Refining a minibinder against the small subunit of propanediol dehydratase

We begin with a 93-residue minibinder whose four helices lie against a largely helical surface of its target, the small subunit of propanediol dehydratase from Citrobacter freundii.

The target sequence: MNTDAIESMVRDVLSRMNSLQGESATPVAASSSAHTAKVTDYPLANKHPEWVKTATNKTLDDFTLENVLSNKVTAQDMRITPETLRLQAEIAKDAGRDRLAMNFERAAELTAVPDDRILEIYNALRPYRSTKDELMAIADDLENRYQAKICAAFVREAAALYVERKKLKGDD

The starting design: QEMSFFAQLQALLLALATQGPKEKRRAIFKQLVKMVKNEKQFELLKLALVNVMETGLDMYEDGEMSKEELEEFIKVGSEEMEILDKEEEKLKQ

Backbone model:
Amino acid sequence: MNTDAIESMVRDVLSRMNSLQGESATPVAASSSAHTAKVTDYPLANKHPEWVKTATNKTLDDFTLENVLSNKVTAQDMRITPETLRLQAEIAKDAGRDRLAMNFERAAELTAVPDDRILEIYNALRPYRSTKDELMAIADDLENRYQAKICAAFVREAAALYVERKKLKGDD
Amino acid sequence: QEMSFFAQLQALLLALATQGPKEKRRAIFKQLVKMVKNEKQFELLKLALVNVMETGLDMYEDGEMSKEELEEFIKVGSEEMEILDKEEEKLKQ
């Protein structure tokens, strides 16, 4: 993935944000009483800080500016295990935050995928970059080599959408 | 086996942005930037940050995040992207 691709992705995020902020919040689903949870019930890090630990047994309370500057907390302490990510997904799901839960599950799956492969896959998912067969092969690779079933499903969904919307290689 | 830098970064940023204290996000981000040594690692960190911001937009659309929460979430993400761009320029010099 190159700098132009990332700049395009950032521009798309900001454009999407502006579009969403222009929509009325008239259907106030986010403010409904059914979606209100106590701060003490969520998030996991406040209620069970020992469940949100790095691979070096550090918690979020250990990550202060003073500790970082004094090297009590370093880059190695920032690594989170796939087991912790899946636990966070379970808590998010229990709190009714299914989208957040899905993102934690994907992150847990991606911990096994090499960085070079991650960059290749994101580049292949850009519009007009891949054939349907290439995207399906990526999904199969994610599922079969890395046991990344949620990521594979996402890629298969993208492939089907790109067929429908004419965003495959050669469609531009 | 070493876990993916991108996946660890994305998960940490998501945990801090949605479930942790916001001031901790700044401290951790500063440390992450100090870890980045080459163009590929800058690419991975920028990609993780984009994915974090996209997650916030998705949460807002599904009613999991308020409009005010989204505005702050994206503002912090944009500031972090600017810092990454500046630090990347230093590396190229």

In the binder's first helix, Phe6 rests on target Leu110, Ile118 and Tyr122. The second helix lies near target Phe63 and Met78. The third makes salt bridges to target Arg16, Arg99 and Asp116 and, with the fourth, meets the target's N-terminal helix. Every structure here is modelled, and every verdict on binding is a prediction from that model, with nothing measured.

The first candidate is p.Ala15Ile, in the binder's first helix. Predicted binding after this change is slightly improved. Alanine touches target Phe104, while isoleucine also reaches target Val52, so the larger nonpolar side chain may fill this patch better. Nearby, binder Gln10 and Gln19 gain hydrogen bonds to target Asn103 and Gln88. This becomes the working design, on which we build.

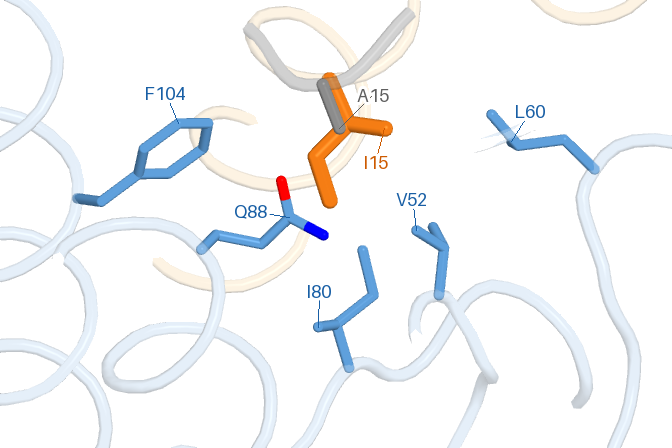
Here p.Ala15Ile is drawn with the old side chain gray, the new one orange, and target residues, including Val52 and Phe104, blue. Dashes in these pictures mark polar contacts in a single prediction; only those that persist from model to model count as bonds in the text.

Introduced into the binder's opening loop, p.Met3Ile gives a lower predicted affinity. Methionine spans target Arg79 and Thr111, but isoleucine keeps only Thr111, perhaps because its shorter, branched side chain lacks the reach. The hydrogen bond from binder Gln10 also disappears. We keep methionine.

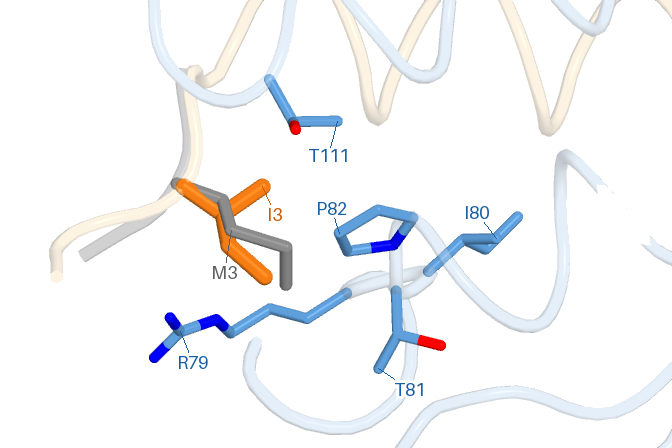
The change p.Met3Ile beside target Arg79, Pro82 and Thr111.

Next come p.Thr55Ala and p.Leu57Pro in the third helix, and their predicted consequence for complex formation is a gain. Alanine gives up threonine's hydrogen bond to target Asn103 and only grazes it. Proline loses leucine's hold on target Val13, Arg16, Met17 and Leu20. Those losses hardly explain a gain, but the binder also shifts, and its opening loop finds hydrogen bonds to target Arg16 and the backbone of Leu110. Proline tends to disrupt helices and might encourage that rearrangement, though we cannot credit either change alone. Both go forward.

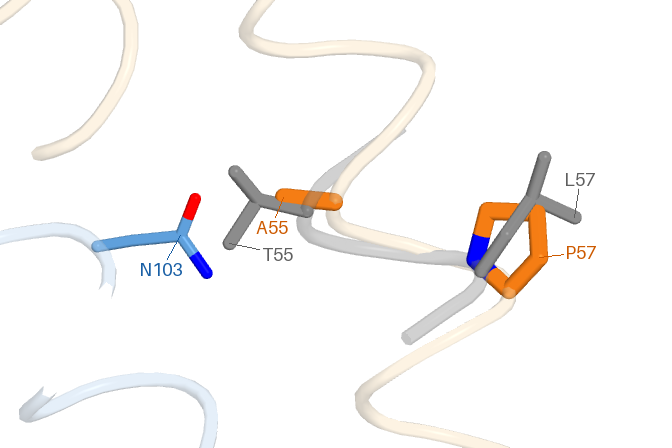
The changes p.Thr55Ala and p.Leu57Pro with target Asn103, the old binder laid onto the new pose.

After p.Gln31Leu in the second helix and p.Ile74Met in the fourth, predicted binding is reduced. Binder residue 31 leaves target Leu14 for Leu65 and Val68, and methionine reaches target Met17 where isoleucine had no stable partner. However, the binder moves and its opening loop loses the hydrogen bonds it has just gained, which may outweigh the new packing. Neither change stays.

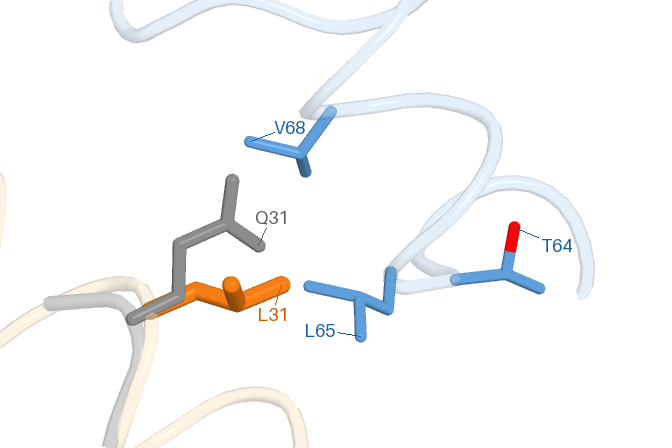
An overlay of p.Gln31Leu near target Thr64, Leu65 and Val68.

Together, p.Phe6Trp in the first helix and p.Lys37Thr in a loop give a severely compromised predicted affinity. Tryptophan keeps phenylalanine's contacts with target Leu110, Ile118 and Asp115, while threonine drops lysine's contact with target Gln21. The pose shifts, and either the bulkier ring or the lost contact could be responsible. The working design stands.

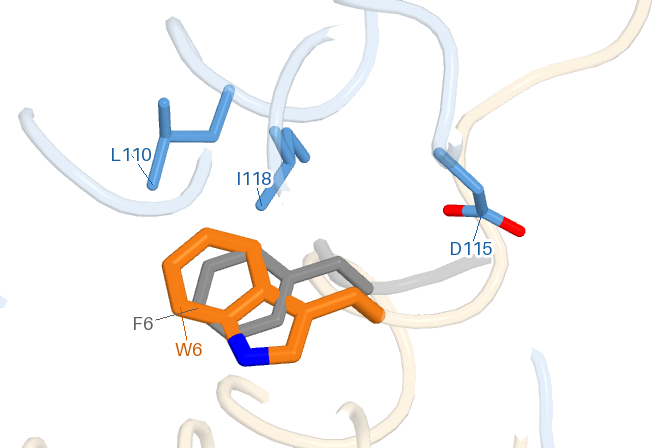
An overlay of p.Phe6Trp among target Leu110, Asp115 and Ile118.

For p.Gln41Glu with p.Leu44Phe, both in the third helix, the predicted consequence is a large loss of binding. In the working design, glutamine hydrogen-bonds to the backbone of target Met17, and leucine lies against target Asp115 and Leu119. The candidate cannot be placed reliably, so we can only speculate: glutamate lacks glutamine's hydrogen-bond donor, and phenylalanine may crowd its neighbours. We leave both behind.

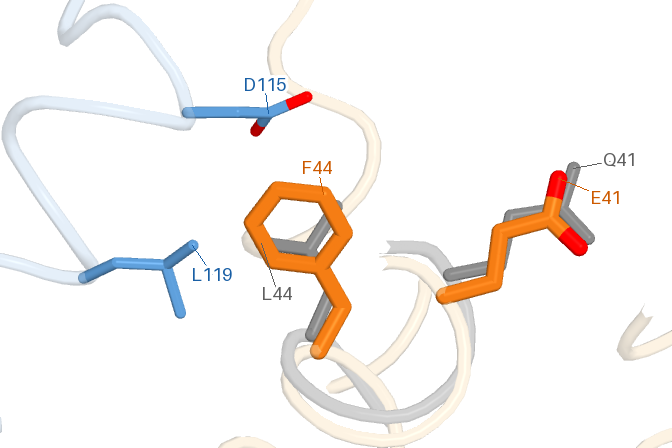
An overlay of p.Gln41Glu and p.Leu44Phe with target Asp115 and Leu119.

Predicted binding after p.Ala55Thr in the third helix and p.Ser78Met in the fourth is reduced. Threonine recovers its hydrogen bond to target Asn103, and methionine meets target Val10, Arg11 and Leu14 where serine made no lasting contact. Yet the binder shifts and its opening loop trades away hydrogen bonds, so local gains may come at a cost elsewhere. We keep neither.

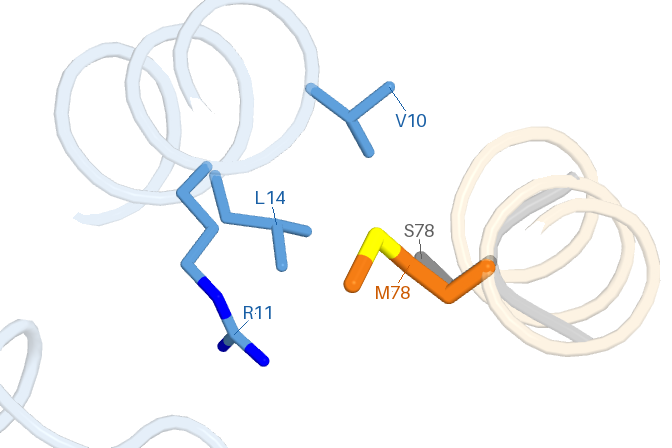
An overlay of p.Ser78Met beside target Val10, Arg11 and Leu14.

With p.Met35Leu in the second helix and p.Glu64Asp in the loop after the third, the expected affinity falls sharply. Binder residue 35 moves from target Leu14 and Met17 to Glu7, Val10 and Arg11 as the pose shifts. Glutamate hydrogen-bonds to the backbone of target Asp98, Arg99 and Leu100, at the start of a helix, where exposed amides suit a carboxylate. Aspartate, one carbon shorter, only touches target Arg97. Losing that helix cap is a plausible cause, though it is not isolated here. Both changes are dropped.

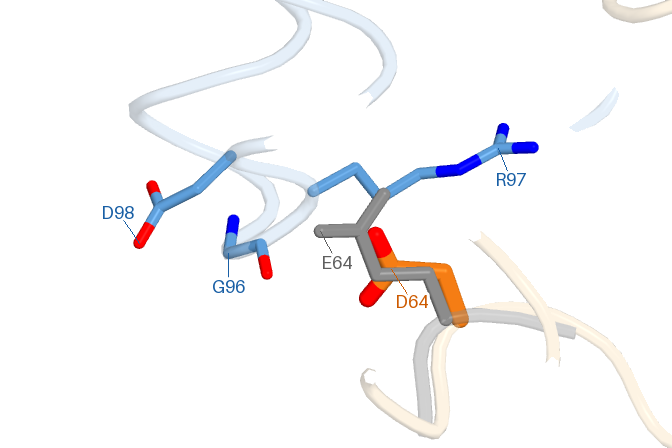
An overlay of p.Glu64Asp near target Gly96, Arg97 and Asp98.

Now take p.Ala11Gly in the first helix and p.Ile28Leu in the second: the predicted effect on complex formation is a gain. Alanine presses on target Ile80 and Leu85, whereas glycine just brushes these, along with Phe104 and Ala107. Leucine keeps isoleucine's contact with target Val10. The binder resettles, and its Ser4 regains a hydrogen bond to target Asp115 while giving up others. Removing a methyl group may let the helix seat better, but leucine could also contribute. Both join the working design.

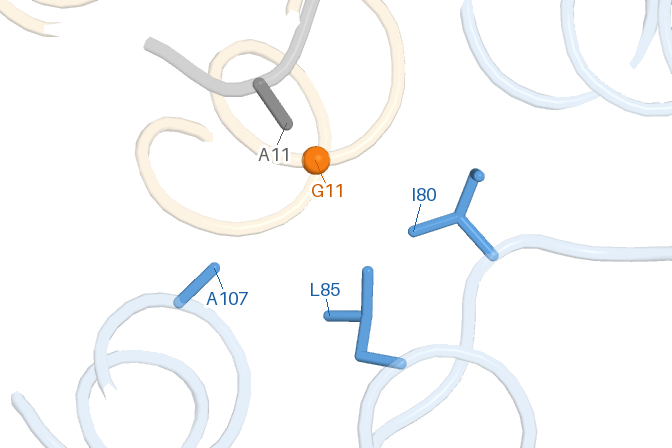
The change p.Ala11Gly facing target Ile80, Leu85 and Ala107.

After p.Glu39His in the third helix and p.Lys67Arg in the last loop, predicted binding is greatly reduced. Binder residue 39 has no consistent partner before or after, and arginine adds a contact with target Gln21 that lysine lacked. The binder adopts another pose, and these contacts do not explain the loss. We discard the pair.

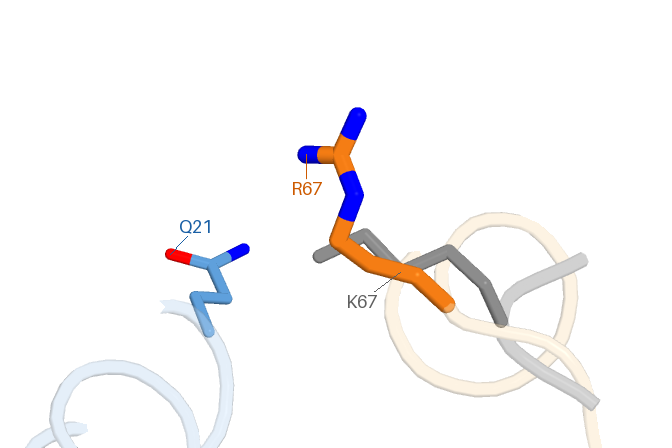
An overlay of p.Lys67Arg beside target Gln21.

Introduced together, p.Lys40His in the third helix and p.Glu68Met in the fourth give a much weaker predicted affinity. Lysine forms salt bridges with target Glu23 and Asp116, while the glutamate has no regular target contact. No trustworthy pose emerges for this candidate, but histidine, shorter and mostly neutral, would probably serve those acids poorly. Neither change is kept.

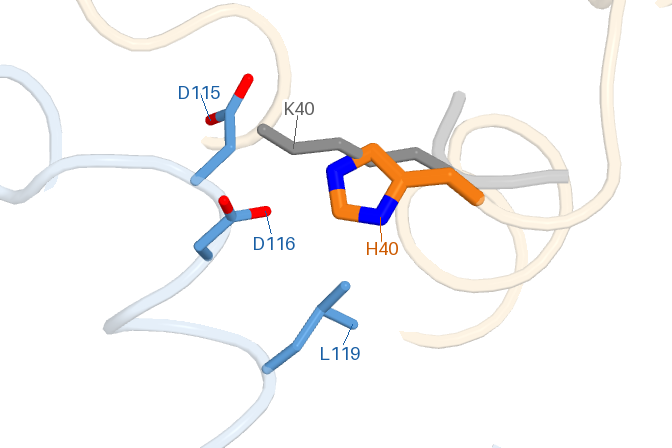
An overlay of p.Lys40His with target Asp115, Asp116 and Leu119.

For p.Glu54Tyr and p.Met59Leu, both in the third helix, the computed consequence is a large loss of binding. Tyrosine reaches target Met17 from a previously unengaged position, and leucine retains methionine's contacts with target Arg99 and Leu100. The binder sits differently, with no clear local cause for the decline. The working design is unchanged.

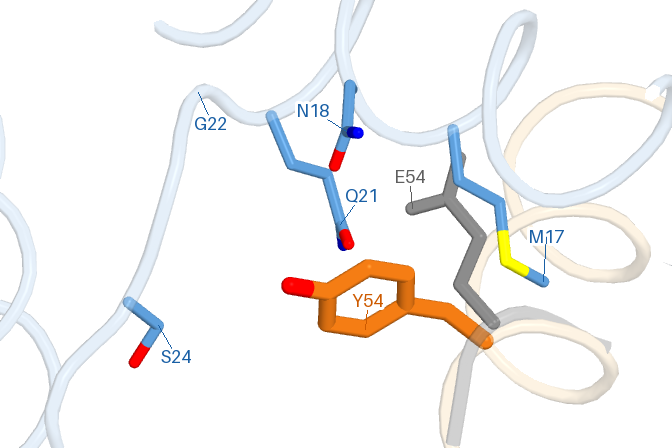
An overlay of p.Glu54Tyr near target Met17, Asn18 and Gln21.

Predicted binding after p.Ala17Leu in the first helix and p.Leu44Lys in the third is far weaker. Binder residue 17 stays out of regular contact. Lysine keeps leucine's neighbours, target Asp115 and Leu119, and adds a salt bridge to Asp115, but in a different pose. Both candidates replacing binder Leu44 fare badly, which hints that leucine fits best, although each carries another change. We keep neither of these.

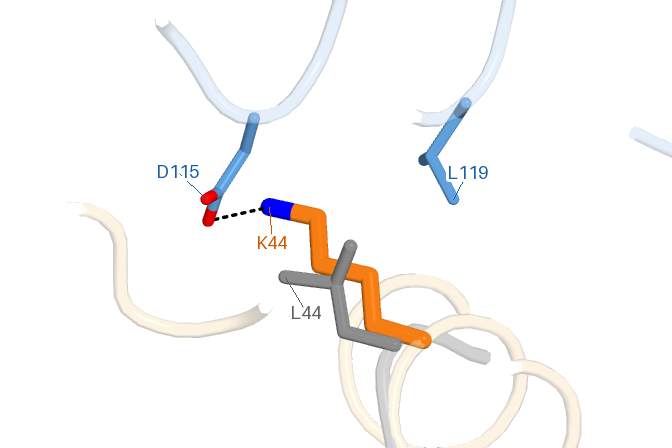
An overlay of p.Leu44Lys beside target Asp115 and Leu119.

Introduced alone into the first helix, p.Gly11Ile gives a greatly diminished predicted affinity. Isoleucine packs against target Ile80, Leu85 and Ala107, which glycine only skims, and the binder takes a different position. The likely reading is that the working design's pose leaves no room for a bulky side chain here. Glycine stays.

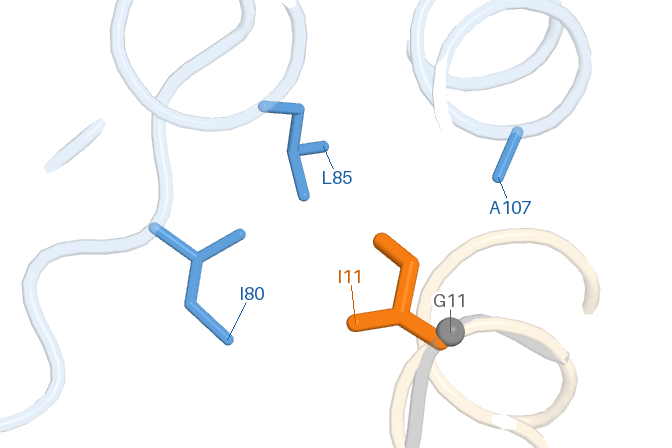
An overlay of p.Gly11Ile facing target Ile80, Leu85 and Ala107.

For p.Leu28Ile in the second helix with p.Phe73Asn in the fourth, the predicted effect on complex formation is a loss. Leucine rests on target Val10, whereas isoleucine, in another pose, scarcely meets target Phe63. Binder residue 73 holds no target contact in either form. Either the altered branching or an effect of asparagine on the binder's own fold could matter. We set both aside.

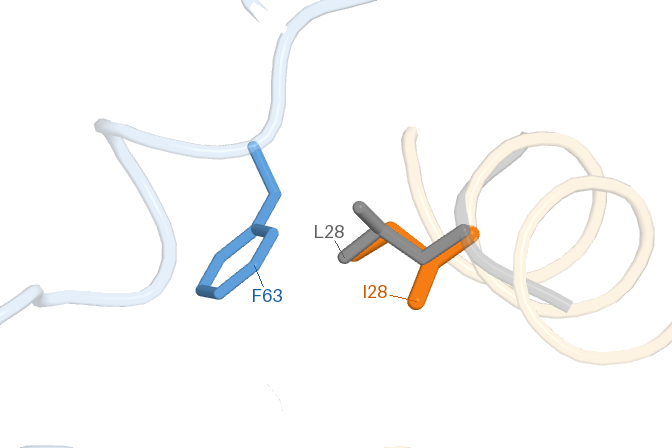
An overlay of p.Leu28Ile near target Phe63.

The best design therefore carries p.Ala11Gly, p.Ala15Ile, p.Ile28Leu, p.Thr55Ala and p.Leu57Pro. It is predicted to bind far better than the start, with a confidently modelled interface.

Its sequence: QEMSFFAQLQGLLLILATQGPKEKRRALFKQLVKMVKNEKQFELLKLALVNVMEAGPDMYEDGEMSKEELEEFIKVGSEEMEILDKEEEKLKQ

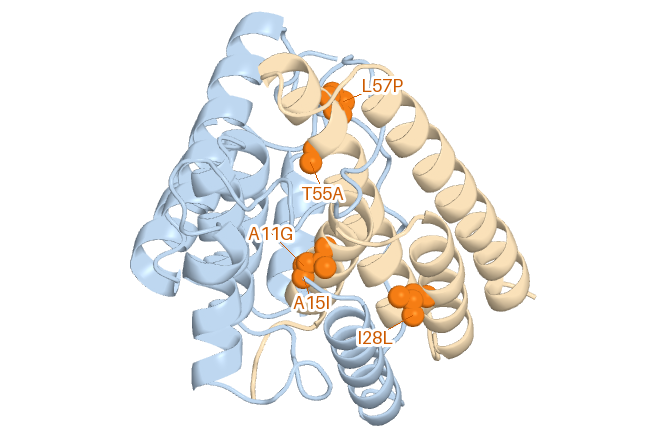
The whole final complex, with the target pale blue, the binder pale orange, and side chains that differ from the start as orange spheres.

So what does this target want? The predictions favor a largely nonpolar face on the binder's first helix: Phe6 against target Leu110, Ile118 and Tyr122, Ile15 against target Phe104, and a tiny residue at position 11. Binder Phe5, Leu12, Leu28, Leu32 and Met35 offer hydrophobic side chains to the target's N-terminal helix. In the binder's opening loop, flexible Met3 and hydrogen-bonding Ser4 hold the region around target Thr111 and Asp115.

With less certainty, because the evidence comes from paired changes, the predictions favor a positive Lys40 on the binder for target Glu23 and Asp116, a leucine at binder position 44, and a binder Glu64 long enough to cap the target helix at Asp98. They disfavor bulk at binder position 11, isoleucine at position 3, and extra contacts that come at the expense of how the whole binder sits.